User: An exposed tryptophan lies beside a row of phenylalanines on this bacterial cold-shock protein. How does an antibody Fv fit that surface?

Target: MSKEQGVVKWFNDAKGFGFIQRETGEDVFVHFRAIQGEGYRSLKEGQAVEFVVTTGDKGLQAEEVTKL

Starting Fv: VH: QVQLQQSGPRLVRPSQTLSLTCAISGDSINKGLVLWSWIRQSPSRGLEWLGRTFYQRRWVNDYAVSVKSRITVNPDTSRNQFTLQLNSVTPEDTALYYCARENVGFDPEDETGFQYWGQGTLVTVSS VL: QSALTQPASVSGSPGQSITISCTGTSSDIGRFDDVNWYQQHPDKAPKVLLYEISKRASGVSSRFSGSKSGNTASLTISGLQAEDQADYHCSSANGDVNAVFGGGTKLTVL

Co-folded model of the target and the binder:
């Protein structure tokens, strides 16, 4: 599985989802459960992240999201 | 004019599955950046959020920890509706059940909170 | 038990101001601005009054106002009227992306 880097475009901490801007291609959806780590699983606009993109019949989403 | 119309049985026996349907008019269930929820109300517990489904390039579900092992919320785009299934019910699941819609608030002009509610369905769990 | 604490009942006379409190923790009201207030008349679904602590929903009178300090949110109703007699519920987001509610407050207008 190849990992990508990107920047959090938007994340709603109260609702637990957002979008990551990729270096190329469409923005990718991120659910709070895909965020690695302990404590509150949230991201902030502008946060650099590393992730894997799942590209199935359900559309693009980020998995294994790690803050950089 | 968004409207939520509920249907389903009002009496369920203990250990069975409670199933309710929320039909949507004036909006599409797969509209992005809105959340479709089930909320119940009882005298002893007040209002209690149970779970949601929403569409953001795929269907996503989130469930309250208290019911997570027993609940399923299913969207049905062909009928523009979503359902609640709550397995293994007990008399403590007796409540007035509501479906509701809320905006995520991505657009600053959006009003948030549960702006739209179904009419409510009183479900009694009893032998 | 409800996740947020509200007084069970509050009463006031027409023209008075009343305040209903909603107390949570640093993990809900203390952390999130997604704090909402709902009015519920008998046999009706709840209706949003305030969202994001203090923003009034469309069509809601300026007699309804909201605030938050620490882990406590407050709904204030000024110029109390007979039609304000209802149940009032607060809600907040929490760390599990749940909406959590208070136990509700019955307002009686005397």
């Amino acid at each position: 599985m190849s990992k990508e880097q990107g920047v959090v475009k938007w994340f709603n901490d109260a609702k637990g989802f957002g979008f990551i801007q990729r270096e190329t291609g469409e923005d990718v959806f991120v659910h709070f459960r895909a965020i690695q780590g302990e404590g509150y699983r949230s991201l902030k606009e502008g946060q650099a992240v590393e992730f894997v993109v799942t590209t199935g019949d359900k559309g693009l989403q980020a998995e294994e999201v790690t803050k950089l | 004019q968004v409207q939520l119309q509920q249907s389903g049985p009002r009496l369920v026996r203990p250990s069975q599955t409670l199933s309710l349907t929320c039909a949507i008019s004036g909006d599409s269930i797969n509209k992005g950046l809105v959340l479709w929820s089930w909320i119940r109300q009882s005298p002893s517990r007040g209002l209690e959020w149970l779970g949601r489904t929403f569409y953001q390039r795929r269907w996503v579900n989130d469930y309250a920890v208290s019911v997570k092992s027993r609940i399923t919320v299913n969207p049905d785009t062909s009928r523009n509706q979503f359902t609640l299934q709550l397995n293994s019910v007990t008399p403590e699941d007796t409540a007035l059940y509501y479906c509701a819609r809320e905006n995520v608030g991505f657009d600053p002009e959006d009003e948030t909170g549960f702006q739209y509610w179904g009419q409510g369905t009183l479900v009694t769990v009893s032998s | 038990q409800s996740a947020l604490t509200q007084p069970a009942s509050v009463s006031g006379s027409p023209g008075q101001s009343i305040t209903i409190s909603c107390t949570g923790t640093s993990s809900d009201i203390g952390r999130f601005d997604d704090v909402n207030w709902y009015q519920q008349h008998p046999d009706k679904a709840p209706k949003v009054l305030l969202y994001e602590i203090s923003k009034r929903a469309s069509g809601v009178s300026s007699r309804f106002s909201g605030s938050k300090s620490g882990n406590t949110a407050s709904l204030t109703i000024s110029g109390l009227q007979a039609e304000d007699q209802a149940d009032y519920h607060c809600s907040s987001a929490n760390g599990d992306v749940n909406a959590v509610f208070g136990g509700g407050t019955k307002l009686t207008v005397l």

Model: All structures and binding outcomes here come from a prediction model, not from measurement. Numbering runs sequentially along each chain. Antibody residues are marked heavy or light, and unmarked residues are the target's.

Heavy-chain loops cover the aromatic strand residues Trp10, Phe17, Phe19 and Phe29. In a neighbouring target loop, Lys15 forms salt bridges with heavy Glu102 and light Asp34. The light chain also meets Asp13, Ala14 and Tyr40.

User: What does heavy R57V + light N98E do?

Model: Predicted binding is improved, and this mutant becomes the parent. In CDR-H2, heavy Arg57 pairs with Glu26 and hydrogen-bonds to the Asp27 backbone. Valine instead lies against Phe29 and Gly59, with main-chain hydrogen bonds to Asp57 and Lys58. Light position 98 has no steady contact either way, so the valine's fit is the likelier cause, though it is not isolated.

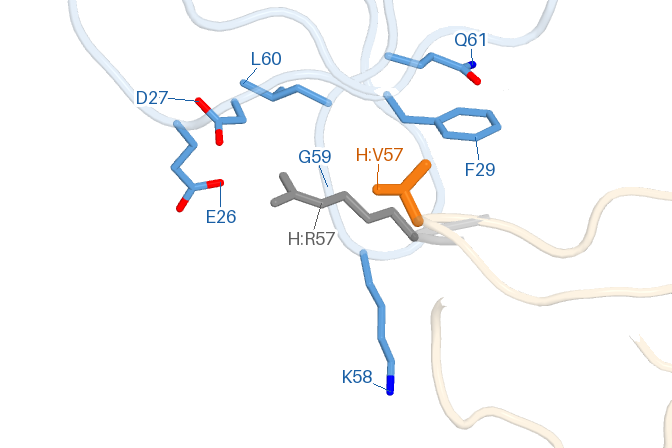
Heavy R57V, with the old side chain gray, the new one orange, and target residues including Glu26, Phe29 and Gly59 blue. Throughout, dashed lines are the polar contacts of just the one model drawn; the description keeps to bonds found in a majority of the models.

User: And heavy Q56A + E102D?

Model: Predicted binding is essentially unchanged, so the parent stays. Heavy Ala56 touches Phe29 as glutamine does, and heavy Asp102 in CDR-H3 keeps the Lys15 salt bridge. Both positions seem to tolerate shorter side chains.

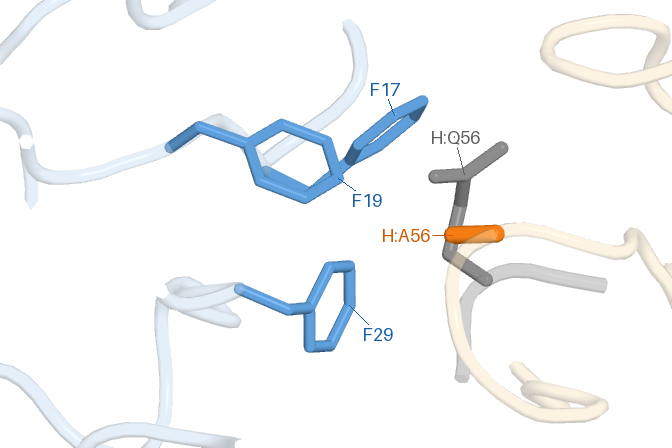
Heavy Q56A beside Phe17, Phe19 and Phe29.

User: How about heavy L35F + light S27G?

Model: It comes out far behind in the prediction. Heavy Phe35 in CDR-H1 still meets Lys15 and Phe17, but heavy Phe54 loses Phe17 and Phe29, suggesting that the new ring displaces its neighbours. The light-chain glycine also gives up a faint contact with Tyr40.

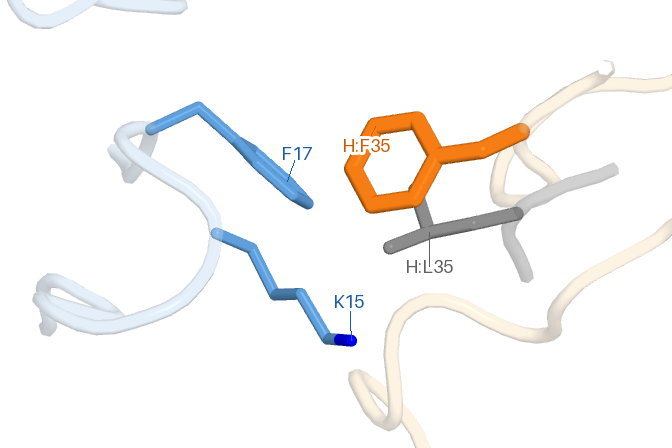
Heavy L35F with Lys15 and Phe17.

User: What about heavy F106W + light G95V?

Model: The pair is predicted to be very harmful. Heavy position 106 stays on Trp10, and light Val95 in CDR-L3 makes fuller contact with Tyr40. However, the salt bridge from light Arg31 to Asp13 disappears, and heavy Leu33 leaves Phe19. The added bulk may shift both chains.

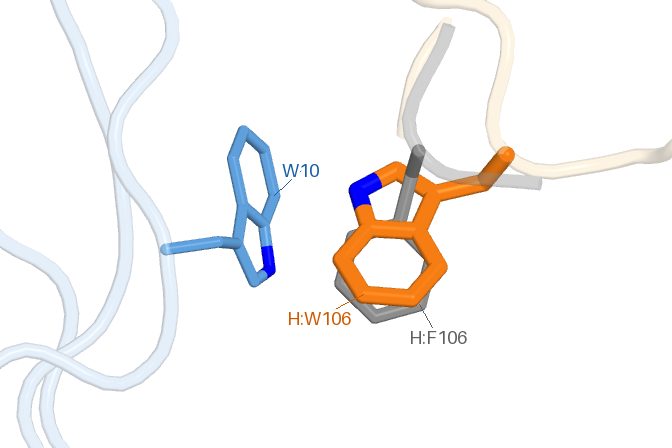
Heavy F106W next to Trp10.

User: What happens with heavy Y55Q + R58S + E102D + F106L?

Model: This mutant is superior by the score and becomes the parent. Each position keeps its partner: heavy Gln55 touches Lys58, heavy Ser58 hydrogen-bonds to Gln61, heavy Asp102 pairs with Lys15, and heavy Leu106 rests on Trp10. Heavy Leu33 moves from Phe19 to Trp10, and heavy Asn30 gains a backbone hydrogen bond to Lys58. Smaller side chains may let the loops settle, but no single mutation can take the credit.

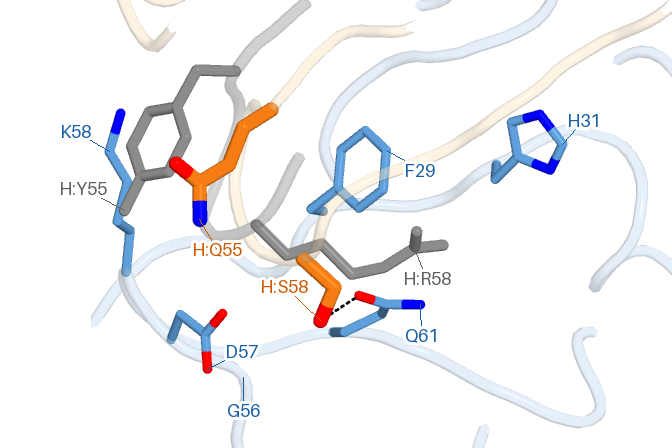
Heavy R58S and Y55Q near Asp57, Lys58 and Gln61.

User: And heavy R52S + V60Q + L106F + light F32I?

Model: Predicted binding is reduced. Heavy Ser52 lacks the arginine's hydrogen bond to the Lys15 backbone. Heavy Gln60 hydrogen-bonds to His31 but gives up Phe29, while heavy Phe106 stays on Trp10. In CDR-L1, light Ile32 keeps Ala14, but both it and light Arg31 lose Asp13. Any of these losses could contribute.

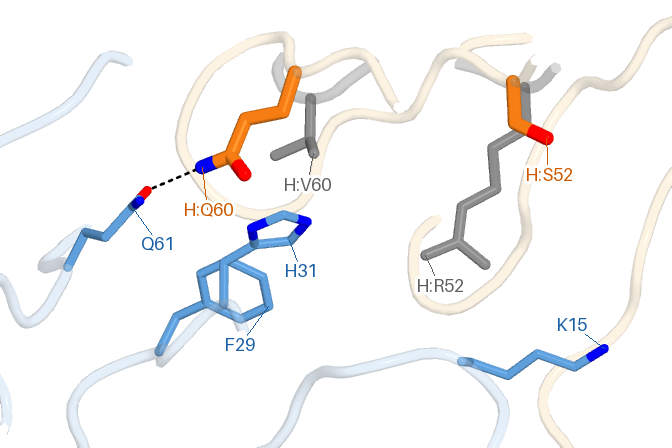
Heavy V60Q and R52S with Lys15, Phe29 and His31.

User: How does heavy Q55T + Q56Y + V104Y + light A93M fare?

Model: It is far inferior by the score. Heavy Thr55 only grazes Lys58. The larger residues keep their partners: heavy Tyr56 on Phe19 and Phe29, light Met93 on Ala14, and heavy Tyr104 on Trp10, Asn12 and Phe17, now reaching Lys15 too. Yet heavy Leu33 loses Trp10 and heavy Val60 loses Phe29, perhaps through crowding.

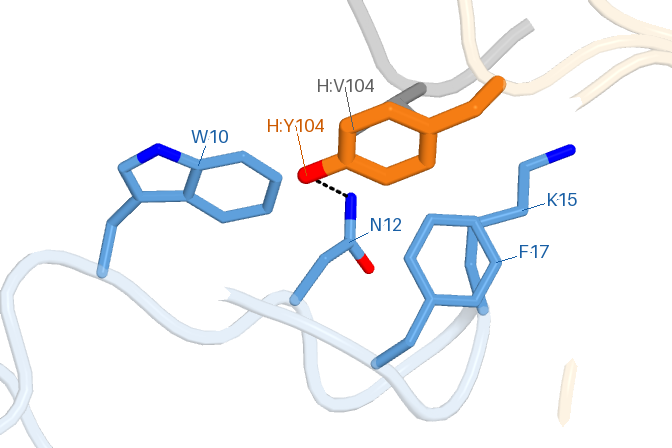
Heavy V104Y among Trp10, Asn12, Lys15 and Phe17.

User: What of heavy V57Y + N61T + D102N + light G95D?

Model: Predicted binding is sharply reduced. Heavy Tyr57 loses the valine's contacts with Phe29, Gly56 and Leu60 and its main-chain bond to Lys58. Neutral heavy Asn102 cannot form the Lys15 salt bridge. These seem the likelier causes, since heavy Thr61 keeps a backbone bond to Arg33 and light Asp95 gains contact with Tyr40.

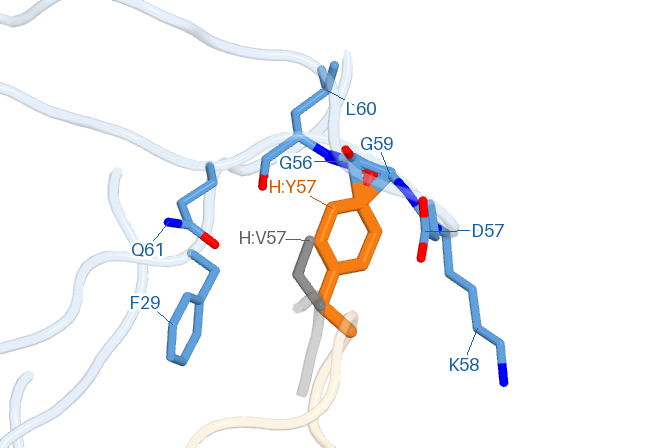
Heavy V57Y with Phe29 and the target segment from Gly56 to Gln61.

User: And heavy L33I + V104T?

Model: It comes out behind in the prediction. Heavy Ile33 leaves Trp10. Heavy Thr104 keeps Phe17 and a backbone bond to Asn12, but also leaves Trp10. Altered branching and an added hydroxyl may cover that ring less well, even at similar size.

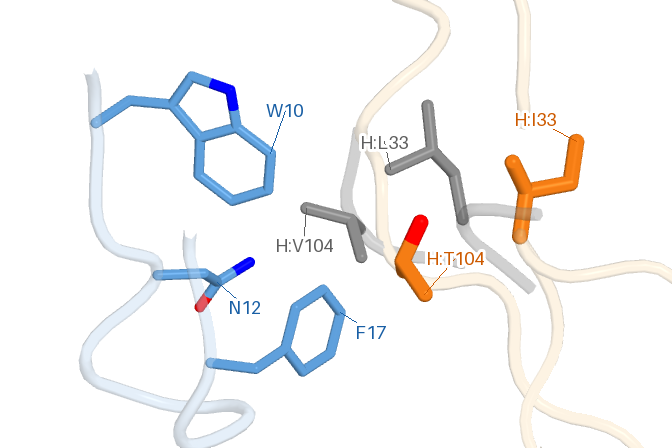
Heavy V104T and L33I with Trp10, Asn12 and Phe17.

User: What does heavy N30D + light A93L do?

Model: It is predicted to be very harmful. In the parent, heavy Asn30 makes a backbone bond to Lys58 and light Ala93 sits against Ala14. The mutant cannot be placed reliably on the target, so its contacts offer no explanation.

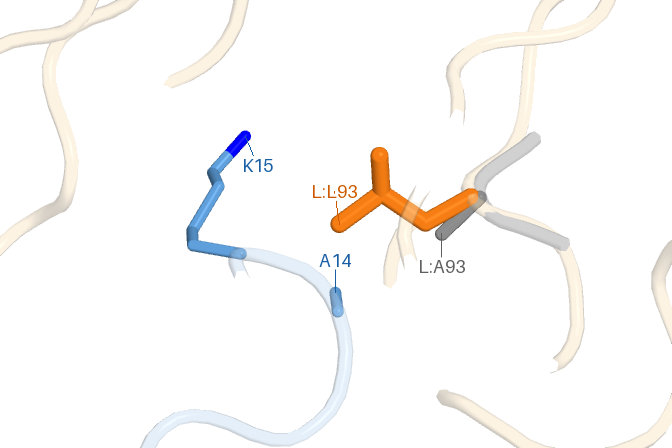
Light A93L near Ala14 and Lys15, with the mutant laid onto the parent's pose.

User: How about heavy Q56W + W59N?

Model: This mutant falls far behind in the prediction. Heavy Trp56 keeps Phe19 and Phe29 and adds a hydrogen bond to the Leu60 backbone, while heavy Asn59 loses a marginal contact with Asp57. Nearby, heavy Gln55 loses Lys58 and heavy Val57 loses Phe29. The large ring may fit at its neighbours' expense, or removing heavy Trp59 may unsettle the loop.

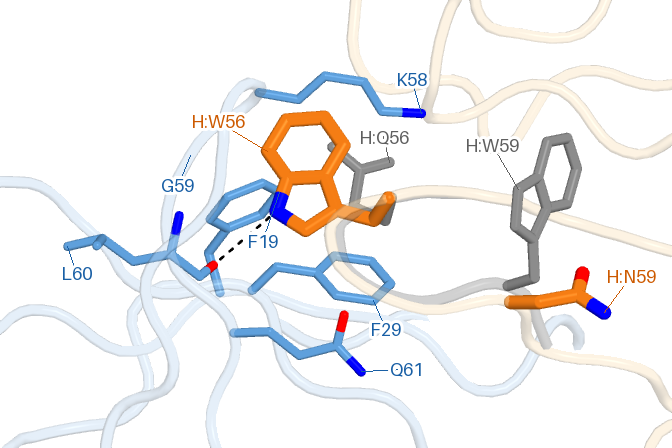
Heavy Q56W and W59N near Phe19, Phe29 and Leu60, with the parent laid onto the mutant's pose.

User: And heavy V57Q + D102R?

Model: Predicted binding is greatly reduced. Heavy Arg102 puts a positive charge beside Lys15, replacing a salt bridge with likely repulsion. Heavy Gln57 loses Phe29, and its main-chain bond shifts from Lys58 to Gly59. Both mutations may contribute.

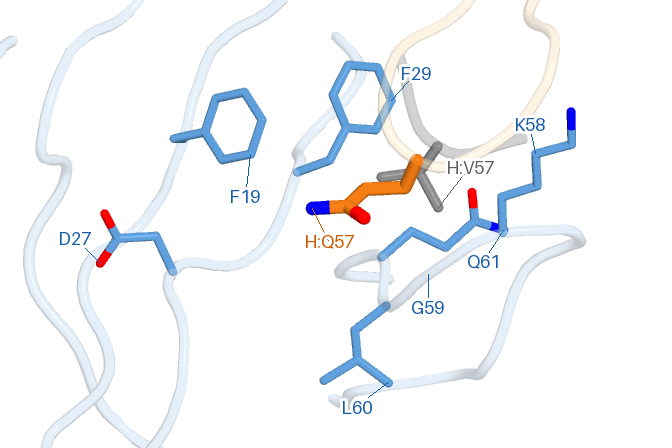
Heavy V57Q with Phe29, Lys58, Gly59 and Leu60.

User: What happens with heavy L33I + R52P + Q55F + Q56Y?

Model: By the score, it is far inferior. Heavy Ile33 trades Trp10 for Phe17 and Phe19, heavy Pro52 loses the bond to the Lys15 backbone, and heavy Phe55 leaves Lys58. Heavy Tyr56 stays on Phe19 and Phe29. Proline may also distort CDR-H2, but the effects cannot be separated.

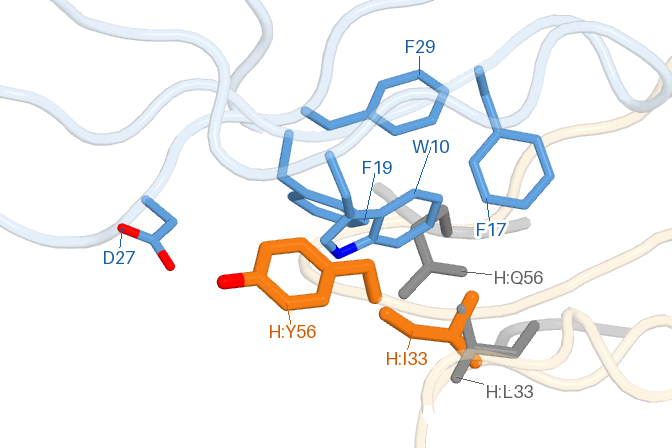
Heavy Q56Y and L33I with Trp10, Phe17, Phe19 and Phe29.

User: What about heavy Q56A + V60F?

Model: It comes out ahead in the prediction and becomes the parent. Heavy Phe60 keeps Phe29 and His31 and also reaches Gln61. Heavy Ala56 keeps Phe29 but releases Phe19, and heavy Leu33 gains Phe17. Heavy Q56A appears harmless in its earlier pairing, so the new ring against aromatic partners plausibly drives the gain, although the backgrounds differ.

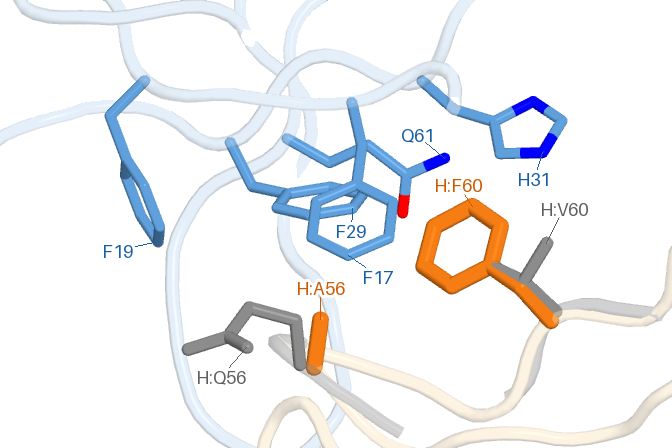
Heavy V60F and Q56A with Phe19, Phe29, His31 and Gln61.

User: And heavy L106K + light G95A?

Model: The pair is predicted to be harmless, with no clear gain, so the parent stays. Heavy Lys106 still lies on Trp10, presumably through its hydrocarbon stem. Light Ala95 makes fuller contact with Tyr40, which may offset heavy Val104 leaving Trp10 and heavy Phe54 leaving Phe29.

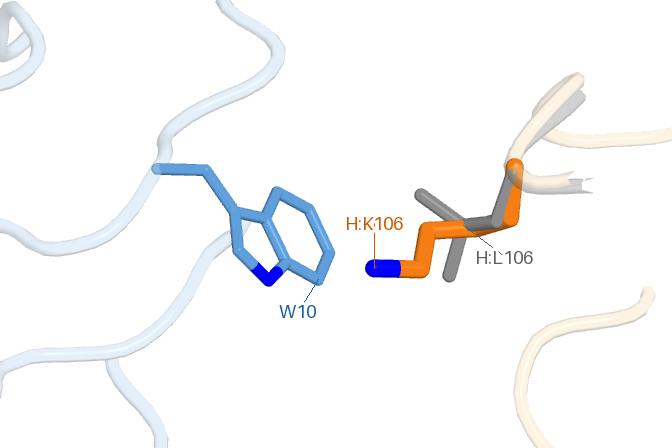
Heavy L106K beside Trp10.

User: Which design is best overall?

Model: The one carrying heavy Y55Q + Q56A + R57V + R58S + V60F + E102D + F106L + light N98E. Its predicted binding is greatly improved over the start, and its interface is modelled with confidence.

Final Fv: VH: QVQLQQSGPRLVRPSQTLSLTCAISGDSINKGLVLWSWIRQSPSRGLEWLGRTFQAVSWFNDYAVSVKSRITVNPDTSRNQFTLQLNSVTPEDTALYYCARDNVGLDPEDETGFQYWGQGTLVTVSS VL: QSALTQPASVSGSPGQSITISCTGTSSDIGRFDDVNWYQQHPDKAPKVLLYEISKRASGVSSRFSGSKSGNTASLTISGLQAEDQADYHCSSANGDVEAVFGGGTKLTVL

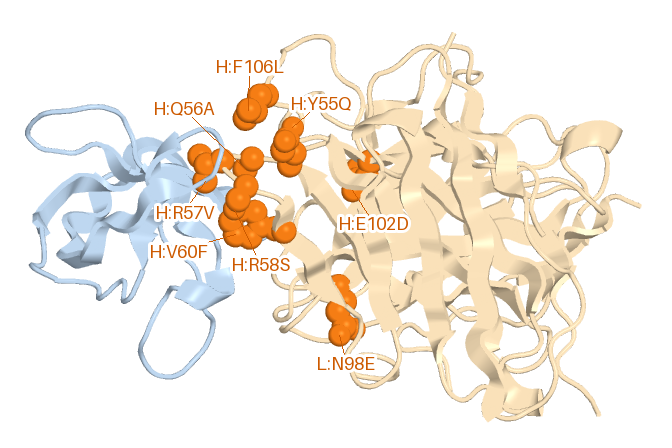
The whole final complex, with the target pale blue, the antibody pale orange, and side chains that differ from the start as orange spheres.

User: What does this target want from a binder?

Model: The predictions favor well-fitted hydrophobic cover for its aromatic face. That means aliphatic heavy Leu33, Leu35 and Val104 over the Trp10 and Phe17 patch, and aromatic heavy Phe54 and Phe60 around Phe29. Compact heavy Val57 reaches Phe29 while its backbone pairs with the target's. Heavy position 106 accepts leucine or lysine against Trp10.

They also favor acids around Lys15, at heavy 102 and light 34, with heavy Arg52 bonding to its backbone. The best design keeps further polar links from light Arg31 to Asp13, heavy Asp62 to His31 and Arg33, and heavy Ser58 to Gln61.

They disfavor mutants that remove the acid at heavy 102, replace heavy Arg52, or add bulk at heavy 35, 56, 57 or 104 or light 93. Because these mutations come in combinations, each warning is an inference. A larger side chain often keeps its own contacts while its neighbours lose theirs, so the predictions favor added size only where the surrounding fit survives.